# Refining a nanobody against a head-tail connector protein

The target was the head-tail connector protein of Pediococcus pentosaceus.

Target sequence: MTNYKLDDAKKEELVEMLRDSLRLPGDIDAKLLNMYVLSSVQYVLNSINDEQTFDAVVASDLFNFVVVDYATLLYSNRGGVNVPITDNIKSALLQLNSYGY

Starting nanobody, numbered sequentially rather than by an antibody scheme: QVQLVESGGGSVQAGGSLRLSCAASGSNFSIIFMGWYRQAPGKQRELVAAITDSGVTLYADFVKGRFTISRDNAKNTVYLQMNSLKPEDTAVYYCKALVQLSEVGGGLRNYWGQGTQVTVSS

A model of the two together, with the target as the first chain:
Amino acid sequence: MTNYKLDDAKKEELVEMLRDSLRLPGDIDAKLLNMYVLSSVQYVLNSINDEQTFDAVVASDLFNFVVVDYATLLYSNRGGVNVPITDNIKSALLQLNSYGY
Amino acid sequence: QVQLVESGGGSVQAGGSLRLSCAASGSNFSIIFMGWYRQAPGKQRELVAAITDSGVTLYADFVKGRFTISRDNAKNTVYLQMNSLKPEDTAVYYCKALVQLSEVGGGLRNYWGQGTQVTVSS
Repeated sequence: MTNYKLDDAKKEELVEMLRDSLRLPGDIDAKLLNMYVLSSVQYVLNSINDEQTFDAVVASDLFNFVVVDYATLLYSNRGGVNVPITDNIKSALLQLNSYGY
Repeated sequence: QVQLVESGGGSVQAGGSLRLSCAASGSNFSIIFMGWYRQAPGKQRELVAAITDSGVTLYADFVKGRFTISRDNAKNTVYLQMNSLKPEDTAVYYCKALVQLSEVGGGLRNYWGQGTQVTVSS
């Protein structure tokens, strides 16, 4: 379990991207979307091999895509645990692990 | 949980070949991807090659078609065929697996092998 501290501006950016992905009206489910974004960030960072690369990973566009894609999957499958991920997410996780080497 | 067992390292002359194997064993997991990293003395660990459970591959640029990663899905085993070896390939090669634990609250977890030495002499 990682303890990486995501800055609030980055979290809000990801929440807005998730909201856009889901086509939700402005303030609908705000607390829930925040929870899914934070859970998804933790999920993705748990896949990363070396914590010293976290800043580079978090800054990347690929990180944004995979976090939002996973959070979209969680939102659509509310109540699920260990929701199966797609091949696209798996490939993105693999690619993220090449950063910072 | 999950254990990785590596084999196939050793010494070889430049131009030679080696085949590395890594088997994942344990219970209550599914493989997201497996692959190989290497670390030479004084250098950072770097990706060599990796493969997802569906067969999507990624190779480092320095591989240049010399190495091929493959997977036996039934055995949760990956192989790295290393051809045309150069002295610069001398390193400890580590198997890595990213797995999804199937237990409640399990999530993604990285597992590493203990490493196997590859030495390429000129």

All structures and binding outcomes here were predicted by computation, and none was measured.

## 1. V56T+G105L

For V56T+G105L, the prediction was essentially no change in binding from the parent sequence, meaning the best design so far, here the starting nanobody. In CDR2, threonine only grazed target S91 and L94, as the similarly shaped valine had. In CDR3, leucine traded glycine's marginal contact with target N82 for one with V81. Neither replacement was kept.

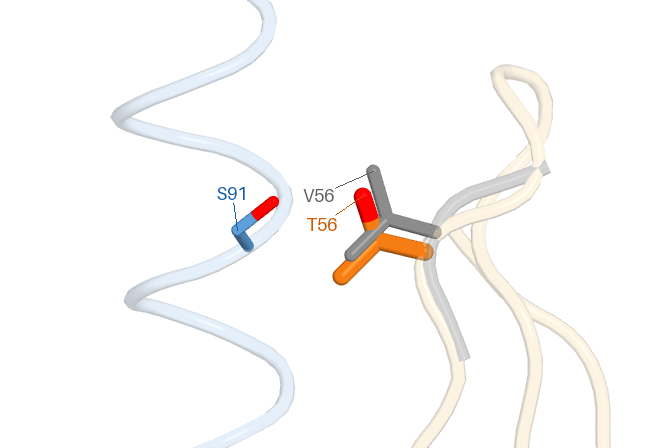
V56T beside target S91, with the old side chain gray, the new one orange and the target blue. Throughout, dashed lines are the polar contacts of just the one model drawn; only those that persist from model to model count as bonds in the text.

## 2. I32F+L108Y

I32F+L108Y was expected to weaken binding greatly and was dropped. I32 in CDR1 had rested against target I85 and K90, and L108 in CDR3 against target Y43 and S47. The larger aromatic rings may have been hard to accommodate, but this candidate could not be placed reliably on the target, so the cause stayed uncertain.

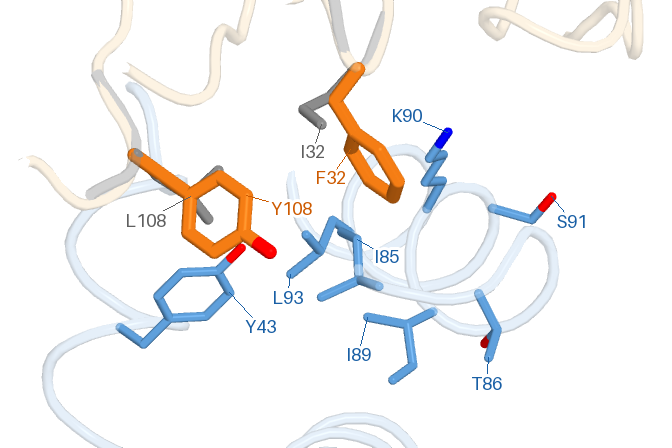
L108Y and I32F, overlaid on the earlier pose, with target residues including Y43, I85 and K90.

## 3. S54N+Q100N

The binder with S54N+Q100N was predicted to bind less avidly than the parent sequence, which was retained. N54 in CDR2 gained a hydrogen bond to target D87, while N100 in CDR3 lost glutamine's bond to target Y43. Asparagine carries the same amide as glutamine on a shorter arm, so position 100 probably lacked the reach.

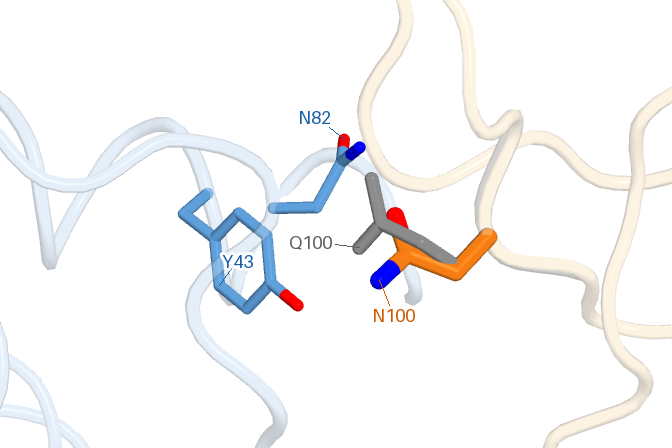
Q100N with target Y43 and N82.

## 4. Q100L+V104T

Q100L+V104T, both in CDR3, brought a regression in predicted binding and was discarded. Leucine, whose side chain cannot form hydrogen bonds, merely brushed target Y43 and I85. T104 lost valine's faint contacts with target V81 and N82. Together with candidate 3, this suggested that the bond to target Y43 was useful, although neither candidate isolated it.

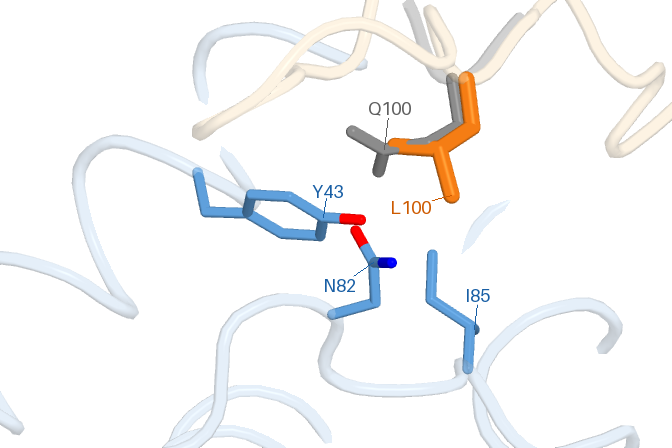
Q100L with target Y43, N82 and I85.

## 5. D53N+V104L

D53N+V104L was expected to weaken binding sharply, and neither replacement survived. D53 in CDR2 had formed a salt bridge with target K90, despite the nearby negative charge of target D87, whereas binder V104 had been peripheral. Removing aspartate's charge was therefore a plausible cause, but there was no dependable model of the complex to check.

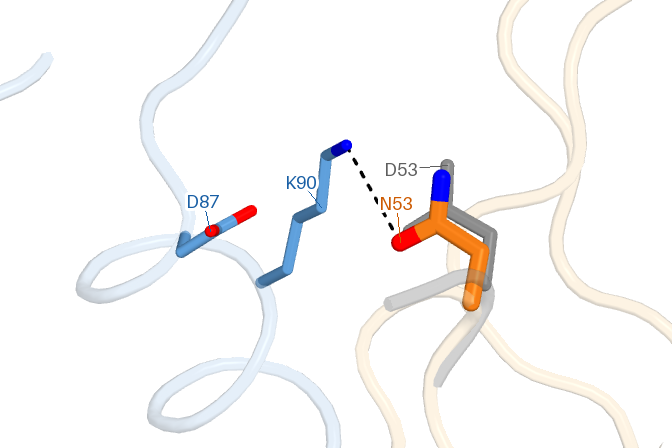
D53N with target D87 and K90.

## 6. L98M+L101A

With L98M+L101A in CDR3, the binder was predicted to bind less avidly, so the parent sequence stood. Methionine kept leucine's packing against target S47 and L93, and A101 gave up only a glancing contact with target N82. Binder Y37 and K96 even gained hydrogen bonds to target N49. The contacts did not explain the decline.

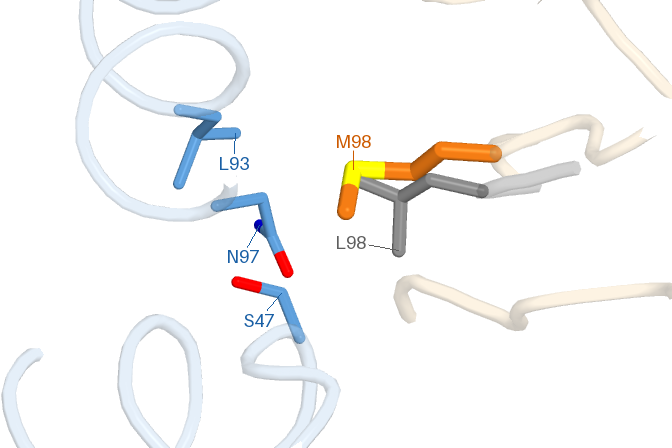
L98M with target S47, L93 and N97.

## 7. V56T+L108P

V56T+L108P gave a large improvement in predicted binding and became the parent sequence. T56, with a hydroxyl that valine lacks, formed a hydrogen bond to target S91. P108 kept the packing against target Y43 and S47 and added N46, while binder K96 settled against target N49.

Proline restricts the backbone and may have steadied CDR3. Because V56T had made no such bond in candidate 1, its contribution seemed to depend on the accompanying replacement.

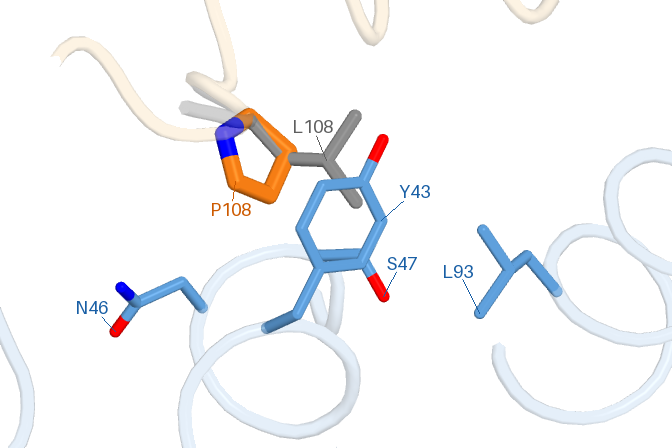
L108P with target Y43, N46, S47 and L93.

## 8. F33H+L58D

F33H+L58D was expected to weaken binding greatly and was set aside. F33 in CDR1 had contacted target L93, L94 and N97, of which histidine kept only L94. L58 in CDR2 had lain against target L94 and Q95, whereas aspartate scarcely reached L94. Placing a charge beside that hydrophobic side chain may have been costly, though this pair alone could not assign the blame.

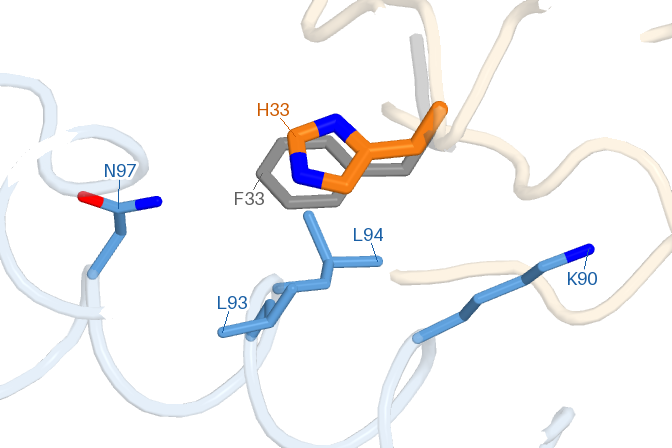
F33H with target K90, L93, L94 and N97.

## 9. D53R+T56A

The binder with D53R+T56A was predicted to bind far less avidly than the parent sequence and was rejected. Arginine reversed the charge that had paired with target K90, and alanine removed the hydroxyl that had bonded to target S91. Either CDR2 change could have mattered, and no trustworthy pose emerged to distinguish them.

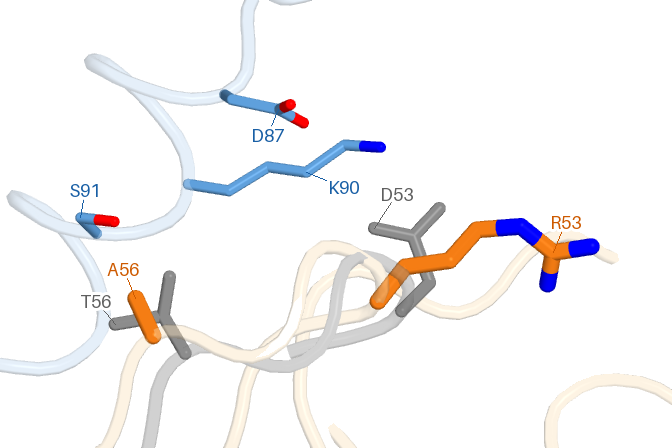
D53R and T56A with target D87, K90 and S91.

## 10. T56P+L101N

For T56P+L101N, the prediction was a large regression from the parent sequence, which stayed in place. P56 lost the hydrogen bond to target S91 and only skimmed S91 and L94. Binder position 101 had no stable target contact before or after. That pointed tentatively to position 56, where proline may also have distorted CDR2.

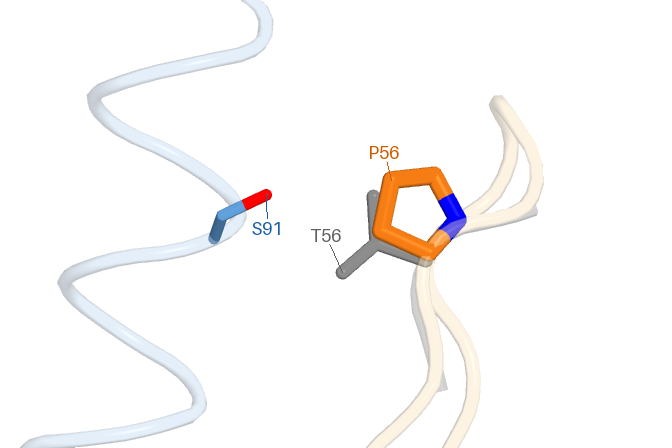
T56P with target S91.

## 11. F33L+G106A

F33L+G106A was expected to leave binding about as it was and was not adopted. L33 kept contact with target L94 but lost L93 and N97, while position 106 in CDR3 remained uninvolved. Binder Y37 gained a hydrogen bond to target N49, perhaps offsetting losses that included binder Q100's bond to target Y43. Phenylalanine's broader footprint appeared dispensable.

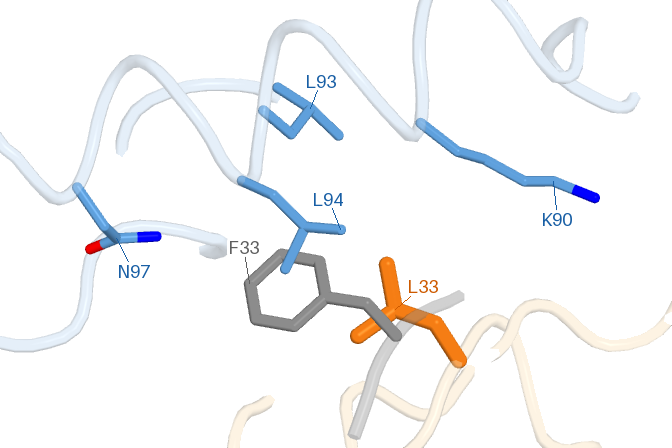
F33L with target K90, L93, L94 and N97.

## 12. D53Y+E103T

The binder with D53Y+E103T was predicted to bind much less avidly and went no further. Y53 made no lasting target contact, forfeiting both the packing and the salt bridge with target K90. In CDR3, T103 lost only a light touch on target N82. As in candidates 5 and 9, losing binder D53 was a likely contributor.

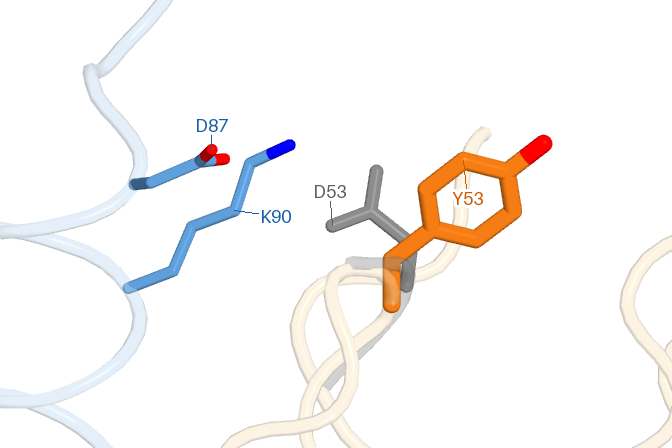
D53Y with target D87 and K90.

## 13. K96T+P108S

K96T+P108S, both in CDR3, marked a predicted regression and was not kept. The shorter T96 bonded to target N49 but lost lysine's hydrogen bond to target N97. S108 stayed against target Y43 and bonded to S47, but left N46. Binder N110 also lost its bond to the backbone of target S47. The new contacts apparently did not repay these losses.

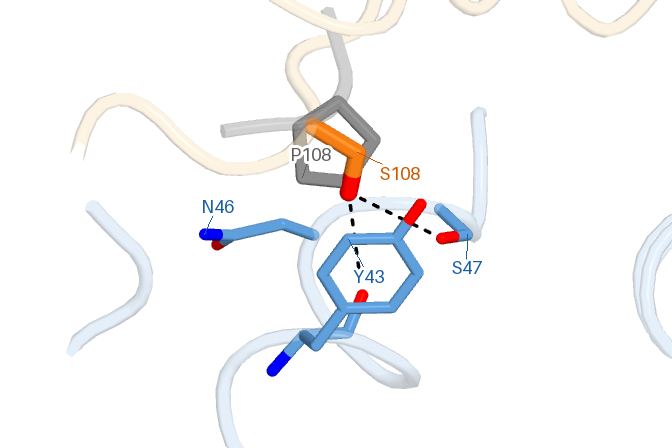
P108S with target Y43, N46 and S47.

## 14. L98E+E103D

L98E+E103D was expected to weaken binding severely and was discarded. E98 still lay against target S47 and added a hydrogen bond to it, while D103 remained at the fringe of target N82. Binder F33 lost contact with target L93 and N97, and binder K96 with target N49. Partly burying a carboxylate may have cost more than the new bond returned.

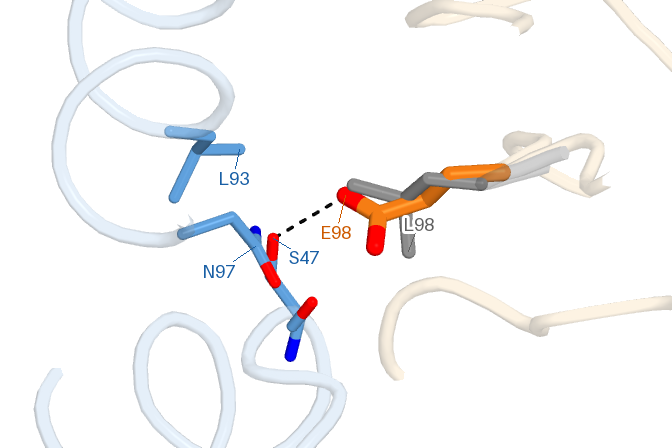
L98E with target S47, L93 and N97.

## 15. F33H+P108L

The binder with F33H+P108L was predicted to bind more avidly than the parent sequence and took its place. H33 packed only against target L94, and the restored L108 only against target Y43. Framework residue Y37 gained a hydrogen bond to target N49, although that bond had also appeared in unsuccessful candidates, so the contacts did not readily explain the gain. The parent sequence now differed from the start by F33H+V56T, showing that proline at 108 was not required.

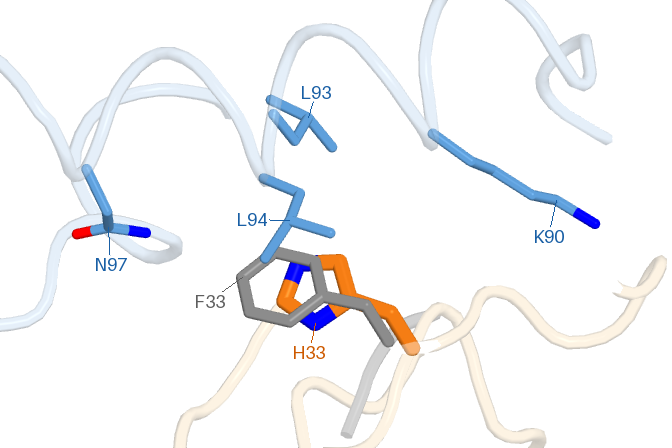
F33H with target K90, L93, L94 and N97.

## 16. S54G+L58D

S54G+L58D produced no appreciable change in predicted binding, and the parent sequence was retained. G54 gave up the hydrogen bond that serine had been making to target D87, but binder T52 and T56 both gained bonds to that residue. D58 kept contact with target L94. The rearranged CDR2 bonds may have balanced a penalty from the new charge.

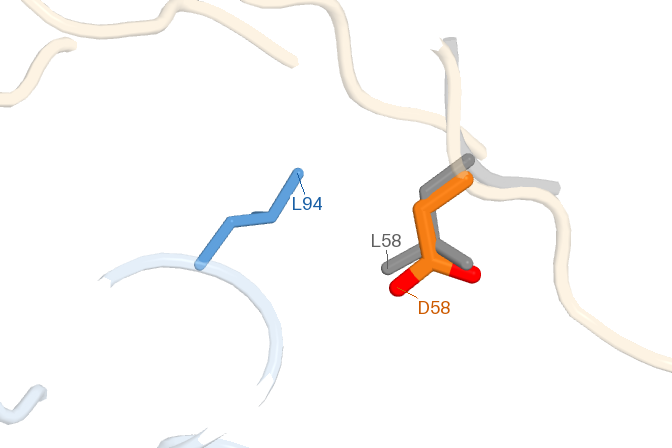
L58D with target L94.

## 17. L58D+G107L

L58D+G107L was expected to weaken binding greatly and was dropped. Binder L58 had rested on target L94, and G107 in CDR3 had grazed target Y43. No reliable pose was obtained, so the new contacts were unknown. The resemblance to candidate 8 cast suspicion on L58D, although candidate 16 had tolerated it.

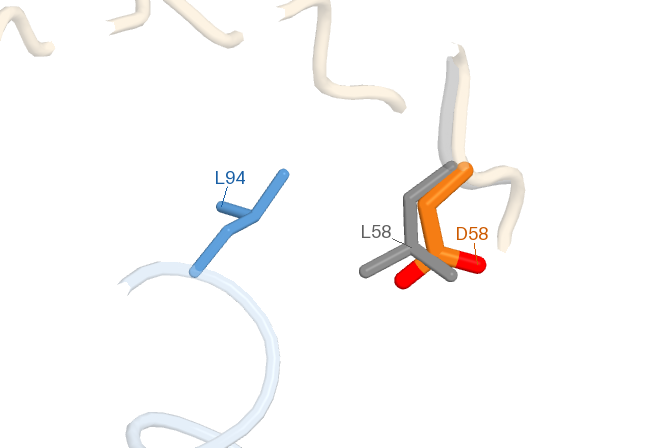
L58D, overlaid on the earlier pose, with target L94.

## 18. A50Y+E103D

The binder with A50Y+E103D was predicted to bind far less avidly than the parent sequence and was rejected. A50 in CDR2 had fitted its methyl group against target L94, while binder E103 had hardly met target N82. Crowding by tyrosine was a reasonable guess, but the complex could not be modelled convincingly, and E103D had also featured in candidate 14.

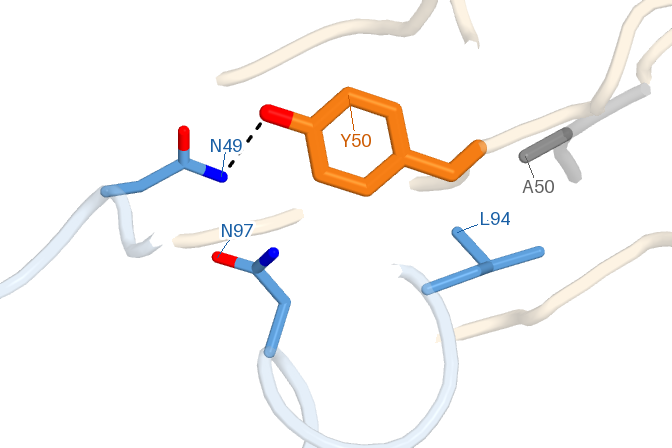
A50Y with target N49, L94 and N97.

## 19. S54G+G107L

S54G+G107L gave a predicted improvement on the parent sequence, and both replacements were kept. As in candidate 16, G54 surrendered its hydrogen bond to target D87 while binder T52 and T56 gained theirs, suggesting that glycine let CDR2 settle differently. T52 also packed against target S91. L107 made only slight contact with target M1 and N46, and its separate contribution remained unknown.

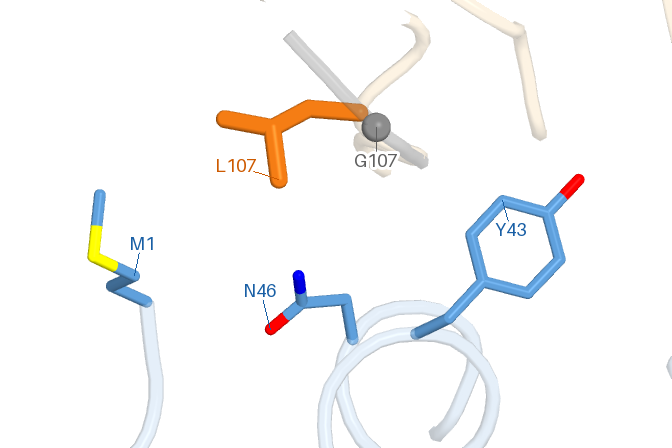
G107L with target M1, Y43 and N46.

## The best design and what the target wants

Candidate 19 was the best overall. It carried F33H+S54G+V56T+G107L, had a confidently modelled interface, and was predicted to bind far better than the starting nanobody.

Final sequence: QVQLVESGGGSVQAGGSLRLSCAASGSNFSIIHMGWYRQAPGKQRELVAAITDGGTTLYADFVKGRFTISRDNAKNTVYLQMNSLKPEDTAVYYCKALVQLSEVGGLLRNYWGQGTQVTVSS

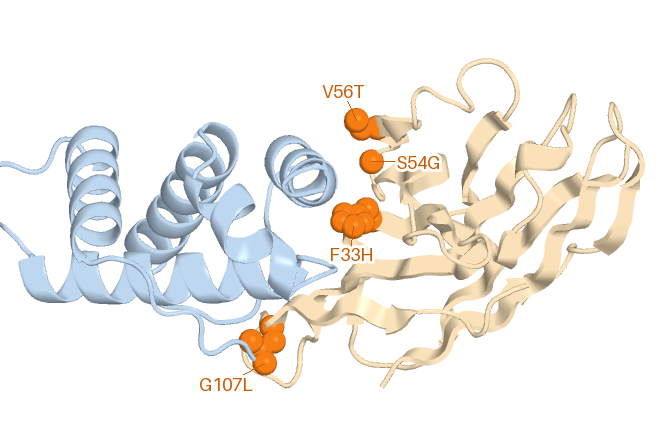
The final complex, with the target pale blue, the binder pale orange and the side chains that differ from the start as orange spheres.

Along the target helix from D87 to Q95, the predictions favored polar partners at one end and nonpolar packing at the other. Binder D53 supplied a negative charge for target K90, with binder I32 packed alongside. The hydroxyl-bearing T52 and T56 bonded to target D87 when binder position 54 was glycine. Target L94 was best served by a small A50, a hydrophobic L58 and H33, though binder position 33 also tolerated phenylalanine and leucine.

Elsewhere, the predictions favored a hydrophobic L98 against target S47 and L93, the long amide of Q100 reaching target Y43, and leucine or proline at 108 against that same tyrosine. Binder Y37, K96 and W112 surrounded target N49, and binder N110 bonded to the backbone of target S47 and I48. Binder S102 and G106 made backbone hydrogen bonds to target N82.

The predictions argued against replacing binder D53 or Q100, introducing aromatic bulk at 32, 50 or 108, putting proline at 56, and adding a negative charge at 98 or, in most settings, 58. Because replacements always came in pairs, these preferences remained inferences about combinations rather than proven effects of single residues.